Mutating a nanobody against a TetR family protein

The target was a possible transcriptional regulator of the TetR family from Actinomycetes.

Target sequence: MTASPDEHEEAIRDRPHSRVSPARTRRNPALVQADILEVATAEFAEKGLSGASVNEIAEKTQTTKRMIYYYFGGKEGLYTAVLERNYKLIRELEHKVDLEHAEPVDALRLIAQLTFDHHDTHRAYVRLVSGENMMKGKYIRQSDEVAGLGMPVLAVLEDVLRRGQAAGVFRQDVEAIDVHMLINSVSLFRISNQYTFDALFQRDLAADELRSHLRTVIGDVAVRYVCI

Starting nanobody, numbered sequentially along the chain: QVQLQESGGGLVQPGGSLRLSCAASGRVSSSSTWSWFRQAPGKEREFVAVAGWSPSEKFYADSVQGRFTVSRDDAKNTVYLQMNSLKPEDTAVYYCAIHRFLVYGPPEEYWGQGTQVTVSA

Folding the sequences together gives this model.
Amino acid sequence: MTASPDEHEEAIRDRPHSRVSPARTRRNPALVQADILEVATAEFAEKGLSGASVNEIAEKTQTTKRMIYYYFGGKEGLYTAVLERNYKLIRELEHKVDLEHAEPVDALRLIAQLTFDHHDTHRAYVRLVSGENMMKGKYIRQSDEVAGLGMPVLAVLEDVLRRGQAAGVFRQDVEAIDVHMLINSVSLFRISNQYTFDALFQRDLAADELRSHLRTVIGDVAVRYVCI
Amino acid sequence: QVQLQESGGGLVQPGGSLRLSCAASGRVSSSSTWSWFRQAPGKEREFVAVAGWSPSEKFYADSVQGRFTVSRDDAKNTVYLQMNSLKPEDTAVYYCAIHRFLVYGPPEEYWGQGTQVTVSA
Repeated sequence: MTASPDEHEEAIRDRPHSRVSPARTRRNPALVQADILEVATAEFAEKGLSGASVNEIAEKTQTTKRMIYYYFGGKEGLYTAVLERNYKLIRELEHKVDLEHAEPVDALRLIAQLTFDHHDTHRAYVRLVSGENMMKGKYIRQSDEVAGLGMPVLAVLEDVLRRGQAAGVFRQDVEAIDVHMLINSVSLFRISNQYTFDALFQRDLAADELRSHLRTVIGDVAVRYVCI
Repeated sequence: QVQLQESGGGLVQPGGSLRLSCAASGRVSSSSTWSWFRQAPGKEREFVAVAGWSPSEKFYADSVQGRFTVSRDDAKNTVYLQMNSLKPEDTAVYYCAIHRFLVYGPPEEYWGQGTQVTVSA
């Protein structure tokens, strides 16, 4: 197995006009890639694919356009990696709560409220999803890394629905995919439409003073849709 | 489990042209990046070109800009390097590489064995 060329190239080609590092030496490639992804997430969430600049991302991460092309294949490749990272992150957060022993109504309410919390703390994800939908899913449809990420969350909902149906508290004619869509519609709207809603109704759905109230609302919506 | 094989190297006169190919065995994701590097005797391996995710996203070392063109054919699992206006300083072993970033786990990186290009009268 041959040595990685990126360490060799970075050391040779970098010119030290960065404003931060006192002595530029080889950096860990994994840490450089993670830094690029973090900066790129913010840039793409704010400016979209077309508005973001590879040059600006390279400057903010003290790397070069060449290294971004090498690691990610250019702006489109970097954008796709950002989508993949953010989808995987959100799905990872969904696995942290033990719902197996909660009563079905309580479990359903918690799923809705945790979805709200996850989107509230990861607003870049919501904005990336909105931007990608405007492009008709062009990049996410091409990603092998995202395929199947939704199946674990549906399995959790299916189990909760089955338990509540067996206990006689949930309607028999609800499907997990529809419950998932309903919960996400309410949770995503607060962030994705924040500015237009505020302009029209003078109500900032993302304001901190509304968070507890809207968190309660999403739980109530989910429960009332599903319960007999 | 991807193996890369370069071909198309050889001896050429200054000003001449060569076209290098690099074929991959096994599955290569369309989100992978294909690159060319070269190493002259006694020197460190240096970057030549990268074919990015879209056909318009390509990047070249300054020393080859305007003379070399990289392209990829995902249907054939192959990257090409068209080298025109060759100079003696282009003499090197040319390597192709594939890099794919993964959010979790180590990035995938594969290298070919290289093909010799010699530019000499």

All structures and changes in binding described here were computed, not measured.

The first mutant changed G to N at position 52, in CDR2, and the modelled interaction got weaker. The nanobody's G52 had only grazed target G73, and with asparagine there was no reliable pose. Glycine has no side chain, so the replacement may have crowded the loop or restricted its backbone. The starting design was kept.

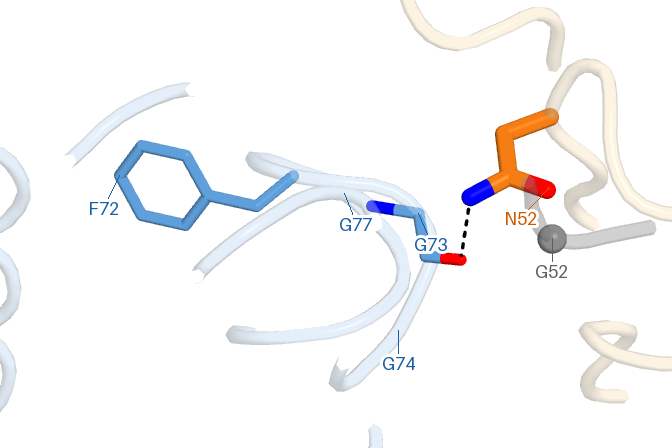
G to N at position 52 near target F72, G73 and G74, with the old side chain gray, the new one orange and target residues blue. The close-ups each come from a single predicted structure, whose polar contacts are dashed; only those that persist from model to model count as bonds in the text.

Combining G to D at position 52 with E to W at position 109 made the modelled interaction much weaker. In CDR3, E109 had hydrogen-bonded to target Y70, a role tryptophan is poorly suited to copy. The mutant could not be placed with confidence, and either mutation might have been responsible.

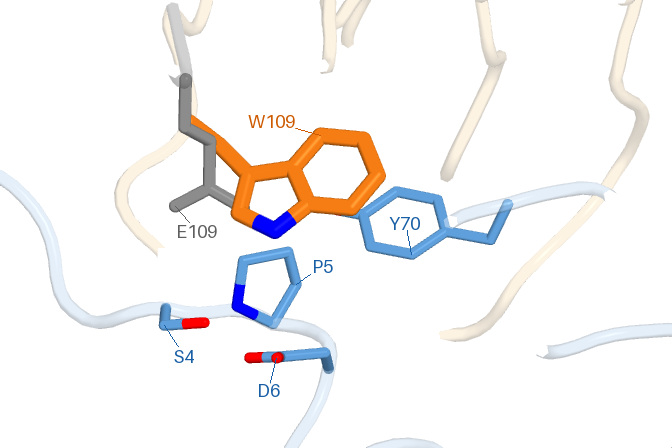
E to W at position 109, laid onto the earlier pose, with target P5, D6 and Y70.

G to K at position 52, together with F to L at position 101, also weakened the modelled interaction greatly. The CDR3 residue F101 had rested against target Q33, L37 and F72, which the smaller leucine might cover less well. The pose was again uncertain, as with every replacement of G52, so leucine's own effect remained unknown.

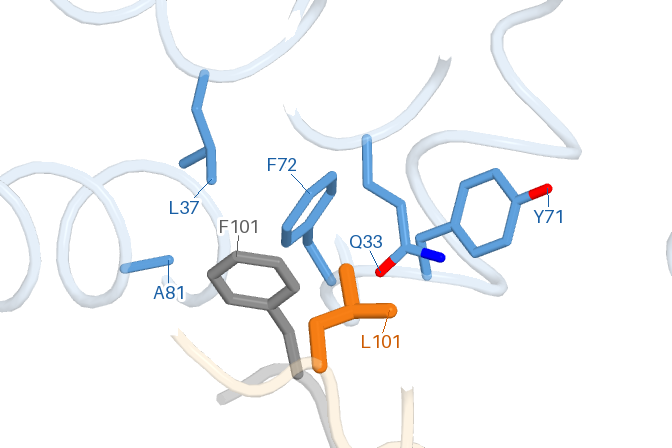
F to L at position 101, laid onto the earlier pose, with target Q33, L37 and F72.

With V to E at position 103 and Y to D at position 104, the modelled interaction became far weaker, and the starting design remained the best so far. In CDR3, V103 had packed against target E84, R85 and K88, while Y104 lay against K88 and hydrogen-bonded to E92. No dependable pose emerged. The new acids may have given up nonpolar packing while facing repulsion from the target's glutamates.

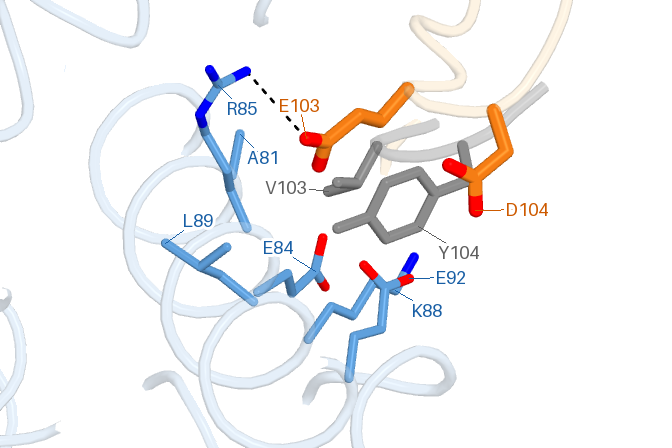
V to E at position 103 and Y to D at position 104, with target E84, R85, K88 and E92.

The next mutant paired T to S at position 33 with Y to F at position 104. The modelled interaction got stronger, and both mutations were carried forward. In CDR1, T33 had leaned on target G73, whereas S33 met Y70 and hydrogen-bonded to its backbone. Lacking tyrosine's hydroxyl, F104 lost the bond to target E92 and settled against K88, E145 and L149. The pose shifted too, with the nanobody's V103 gaining a backbone hydrogen bond to K88 and its R100 losing a salt bridge to E145. Neither mutation could be credited alone.

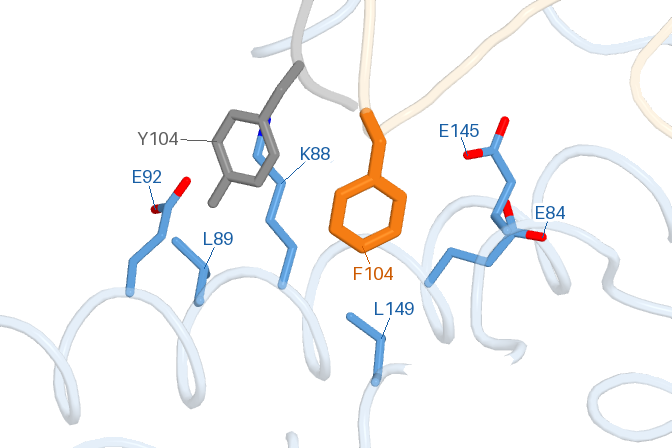
Y to F at position 104, with target K88, E92, E145 and L149.

Changing H to Y at position 99, in CDR3, strengthened the modelled interaction and gave a new best design so far. Histidine had hydrogen-bonded to the backbone of target Y70 and Y71. Tyrosine still packed against both but hydrogen-bonded to Q33 instead, suggesting that its greater reach suited this site. As the pose adjusted, the nanobody's R100 replaced its R27 in a salt bridge with target D144.

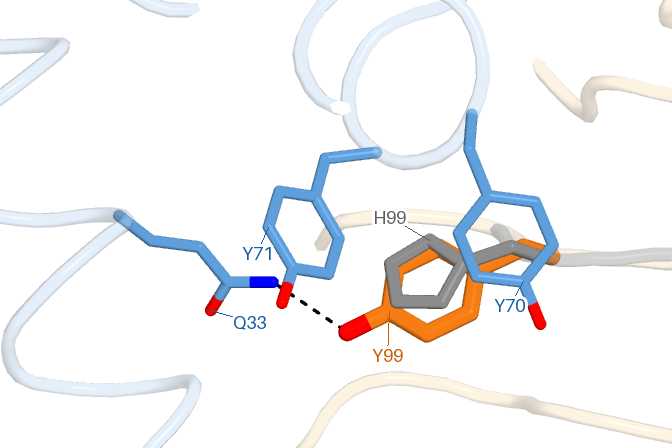
H to Y at position 99, with target Q33, Y70 and Y71.

S to M at position 35 and K to Y at position 58 together left the modelled interaction much weaker. In CDR1, methionine touched target Y70 just as serine had. In CDR2, K58 had brushed target Y69, and tyrosine found no lasting partner. Further off, the nanobody's V103 and F104 lost backbone hydrogen bonds to target E145. Methionine may have been too bulky, though the contacts did not clearly explain so large a loss.

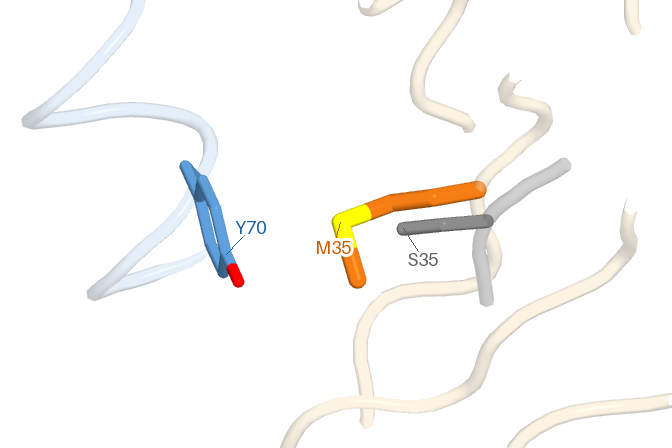
S to M at position 35, with target Y70.

A mutant with S to T at position 33 and F to S at position 104 left the modelled interaction about the same and was not kept. Threonine preserved the hydrogen bond to the backbone of target Y70 and also touched G73. S104 gave up the ring's packing against target K88 and L149 but hydrogen-bonded to E145. Both positions seemed tolerant, unless the two effects cancelled.

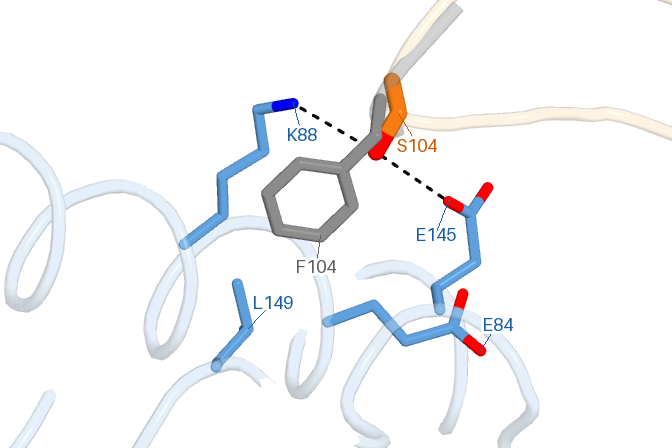
F to S at position 104, with target K88, E145 and L149.

When S to R at position 31 was combined with F to W at position 101, the modelled interaction grew stronger, and this mutant became the best design so far. In CDR1, S31 had lacked a consistent partner, but the long, positive arginine formed a salt bridge with target E84. W101 kept phenylalanine's packing against target L37, F72 and A81 while losing Q33. The pose moved, and the nanobody's R100 switched from target D144 to E145. The new charge pair and the larger ring were both plausible contributors.

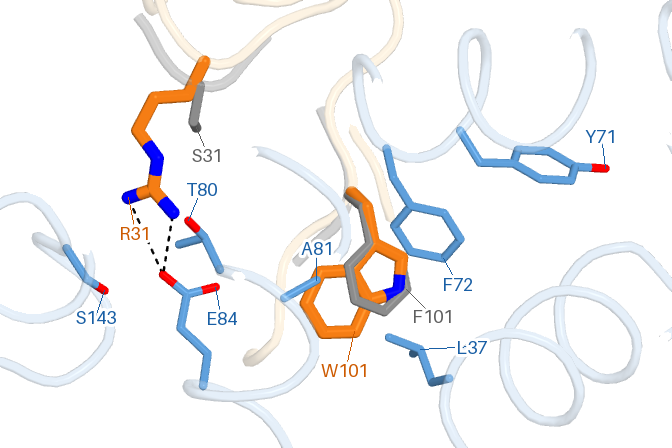
S to R at position 31 and F to W at position 101, with target L37, F72, A81 and E84.

L to F at position 102, in CDR3, made little difference to the modelled interaction, so leucine stayed. Phenylalanine pressed against target E145, which leucine had hardly reached, but the nanobody's R100 lost its salt bridge to that residue. The gain and loss may have offset each other.

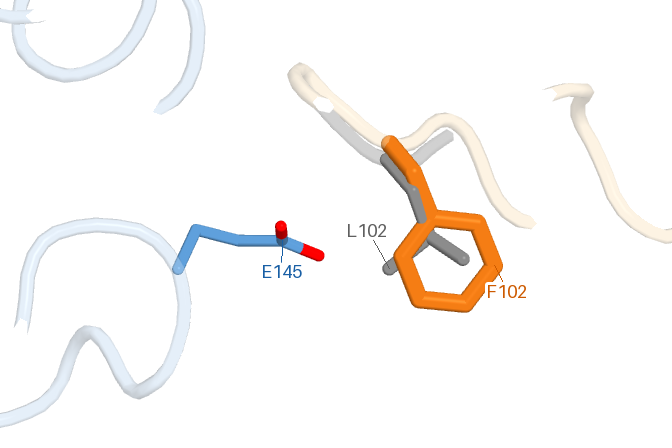
L to F at position 102, with target E145.

The modelled interaction was likewise essentially unchanged by K to V at position 58, and lysine was retained. Both side chains only skimmed target Y69, suggesting that this position contributed little directly.

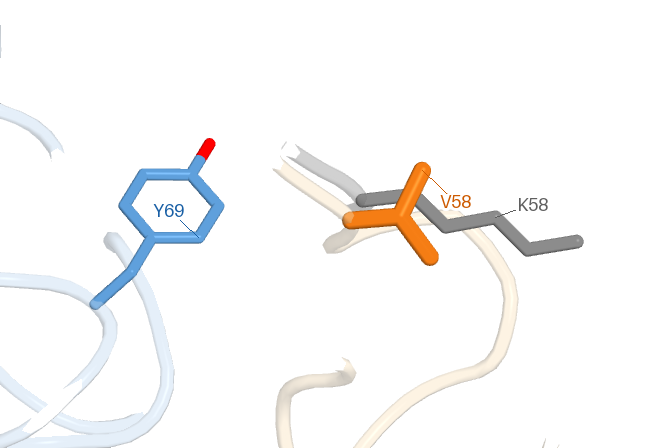
K to V at position 58, with target Y69.

Y to A at position 99, paired with F to Y at position 104, made the modelled interaction far weaker. Alanine still touched target Y70 but lost the packing against Y71 and the hydrogen bond to Q33. Y104 kept target K88 without L149, and the nanobody's V103 lost its backbone bond to K88. Removing the ring at position 99 was the more drastic change and the likelier cause.

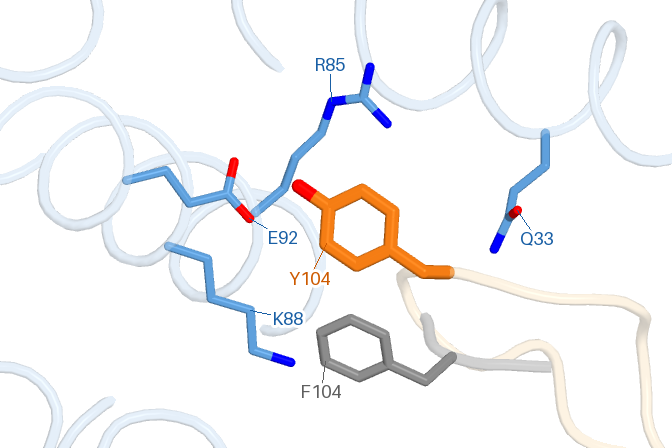
F to Y at position 104, with the old nanobody laid onto the new pose, near target R85, K88 and E92.

After F to W at position 104, the modelled interaction held about level, and phenylalanine was kept. Tryptophan maintained the packing against target K88 and L149, reached E145 and hydrogen-bonded to its backbone. The added contacts brought no clear predicted benefit.

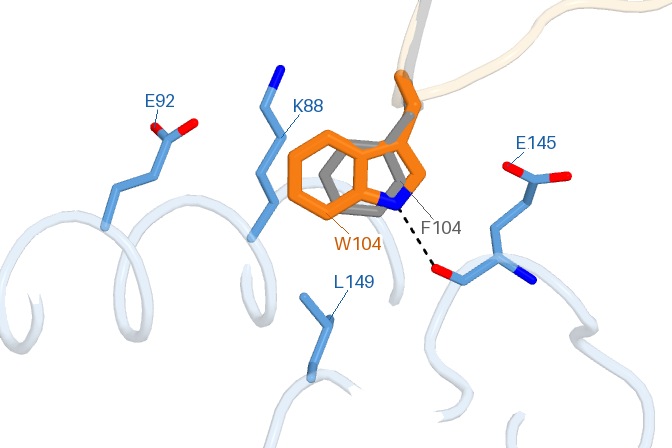
F to W at position 104, with target K88, E145 and L149.

Replacing S with D at position 35 weakened the modelled interaction. Aspartate still lay against target Y70, but the nanobody's E57 lost a hydrogen bond to the backbone of target E76, and its F59 lost contact with Y69. Together with the methionine mutant, this suggested a spot with little tolerance for extra bulk or charge.

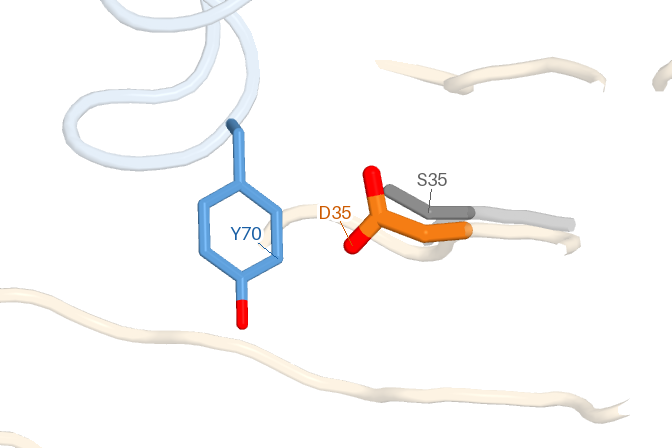
S to D at position 35, with target Y70.

F to Y at position 104, now on its own, produced no real change in the modelled interaction and was not adopted. Tyrosine packed against target K88 and L149 as phenylalanine did. This pointed to alanine at position 99 as the main source of the large loss when the two had been combined.

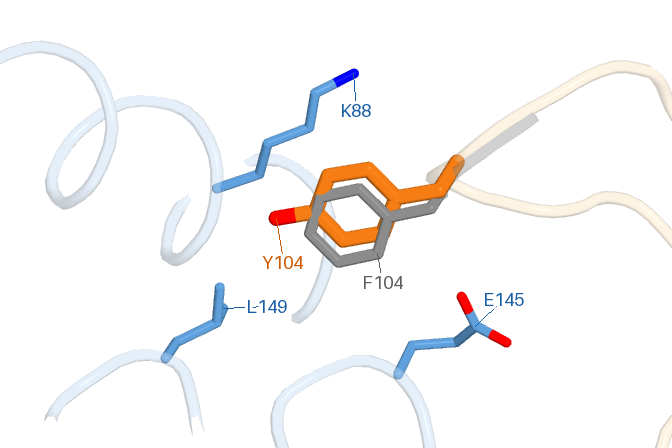
F to Y at position 104, with target K88, E145 and L149.

The modelled interaction got weaker with W to D at position 101 and F to A at position 104. D101 kept target F72 but lost L37 and A81, nonpolar residues that offer a charged group little. A104 lost target L149 and scarcely reached K88, and the salt bridge from the nanobody's R100 to E145 disappeared. Since position 104 had accepted serine in an earlier pair, position 101 was the likelier cause, though it was not isolated.

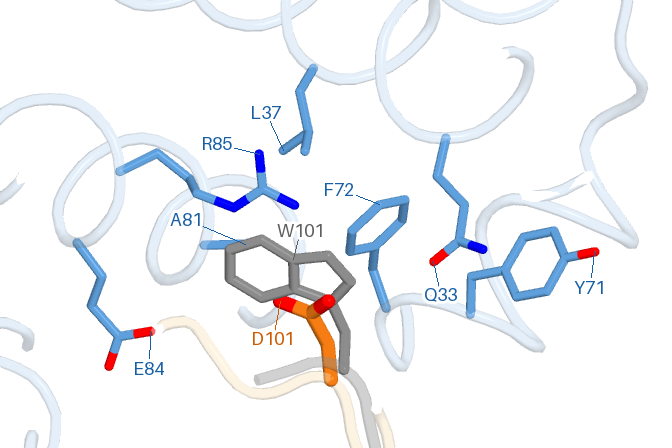
W to D at position 101, with target L37, F72 and A81.

Reversing two earlier mutations, R to S at position 31 and Y to H at position 99, weakened the modelled interaction greatly. Serine could not keep the salt bridge to target E84. Histidine still packed against target Y70 and Y71 but traded the hydrogen bond to Q33 for one to the Y71 backbone. The result fitted the earlier gain from tyrosine, without separating out arginine's share.

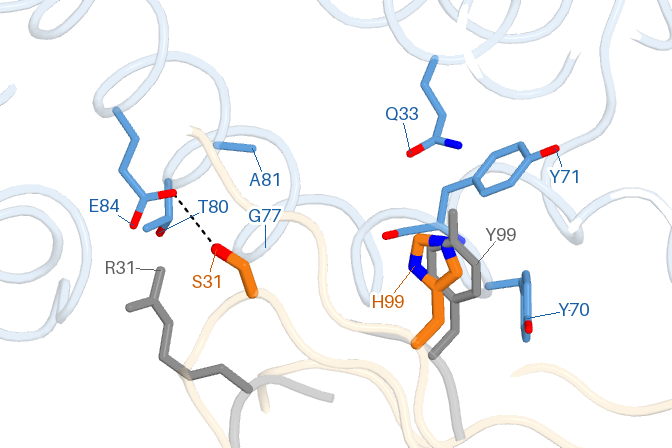
R to S at position 31 and Y to H at position 99, with target Q33, Y70, Y71 and E84.

The best design overall carried R31, S33, Y99, W101 and F104. Its modelled interaction was much stronger than that of the starting nanobody, and its interface was predicted with confidence.

Final nanobody: QVQLQESGGGLVQPGGSLRLSCAASGRVSSRSSWSWFRQAPGKEREFVAVAGWSPSEKFYADSVQGRFTVSRDDAKNTVYLQMNSLKPEDTAVYYCAIYRWLVFGPPEEYWGQGTQVTVSA

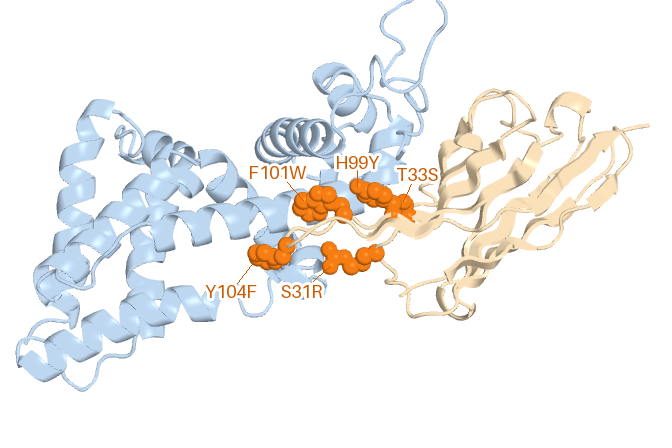
The whole final complex, with the target pale blue, the nanobody pale orange and side chains that differ from the start as orange spheres.

The predictions favored a nanobody that surrounded target Y69, Y70 and Y71. The best-supported choice was tyrosine at nanobody position 99, lying against Y70 and Y71 and reaching Q33. Target Y70 also met the nanobody's S33, S35, F37 and E109, while Y69 met V50, E57 and F59, and the nanobody's W53 covered the nearby G73, E76, G77 and T80. Several of these nanobody residues were never varied, so their value was inferred from contacts alone.

The predictions also favored a large aromatic side chain at position 101, against target L37, F72 and A81, and arginine at position 31, facing E84, although these gains came as a pair. The nanobody's R100 supplied another positive charge opposite target E145, and V103 packed against E84 and K88. Position 104 accepted phenylalanine, tyrosine or tryptophan, and the substitutions tried alone at 58 and 102 changed little. The models argued against replacing G52, adding charge or probably bulk at 35, and shrinking Y99. With less certainty, they also disfavored an acid at 101 or a pair of acids at 103 and 104.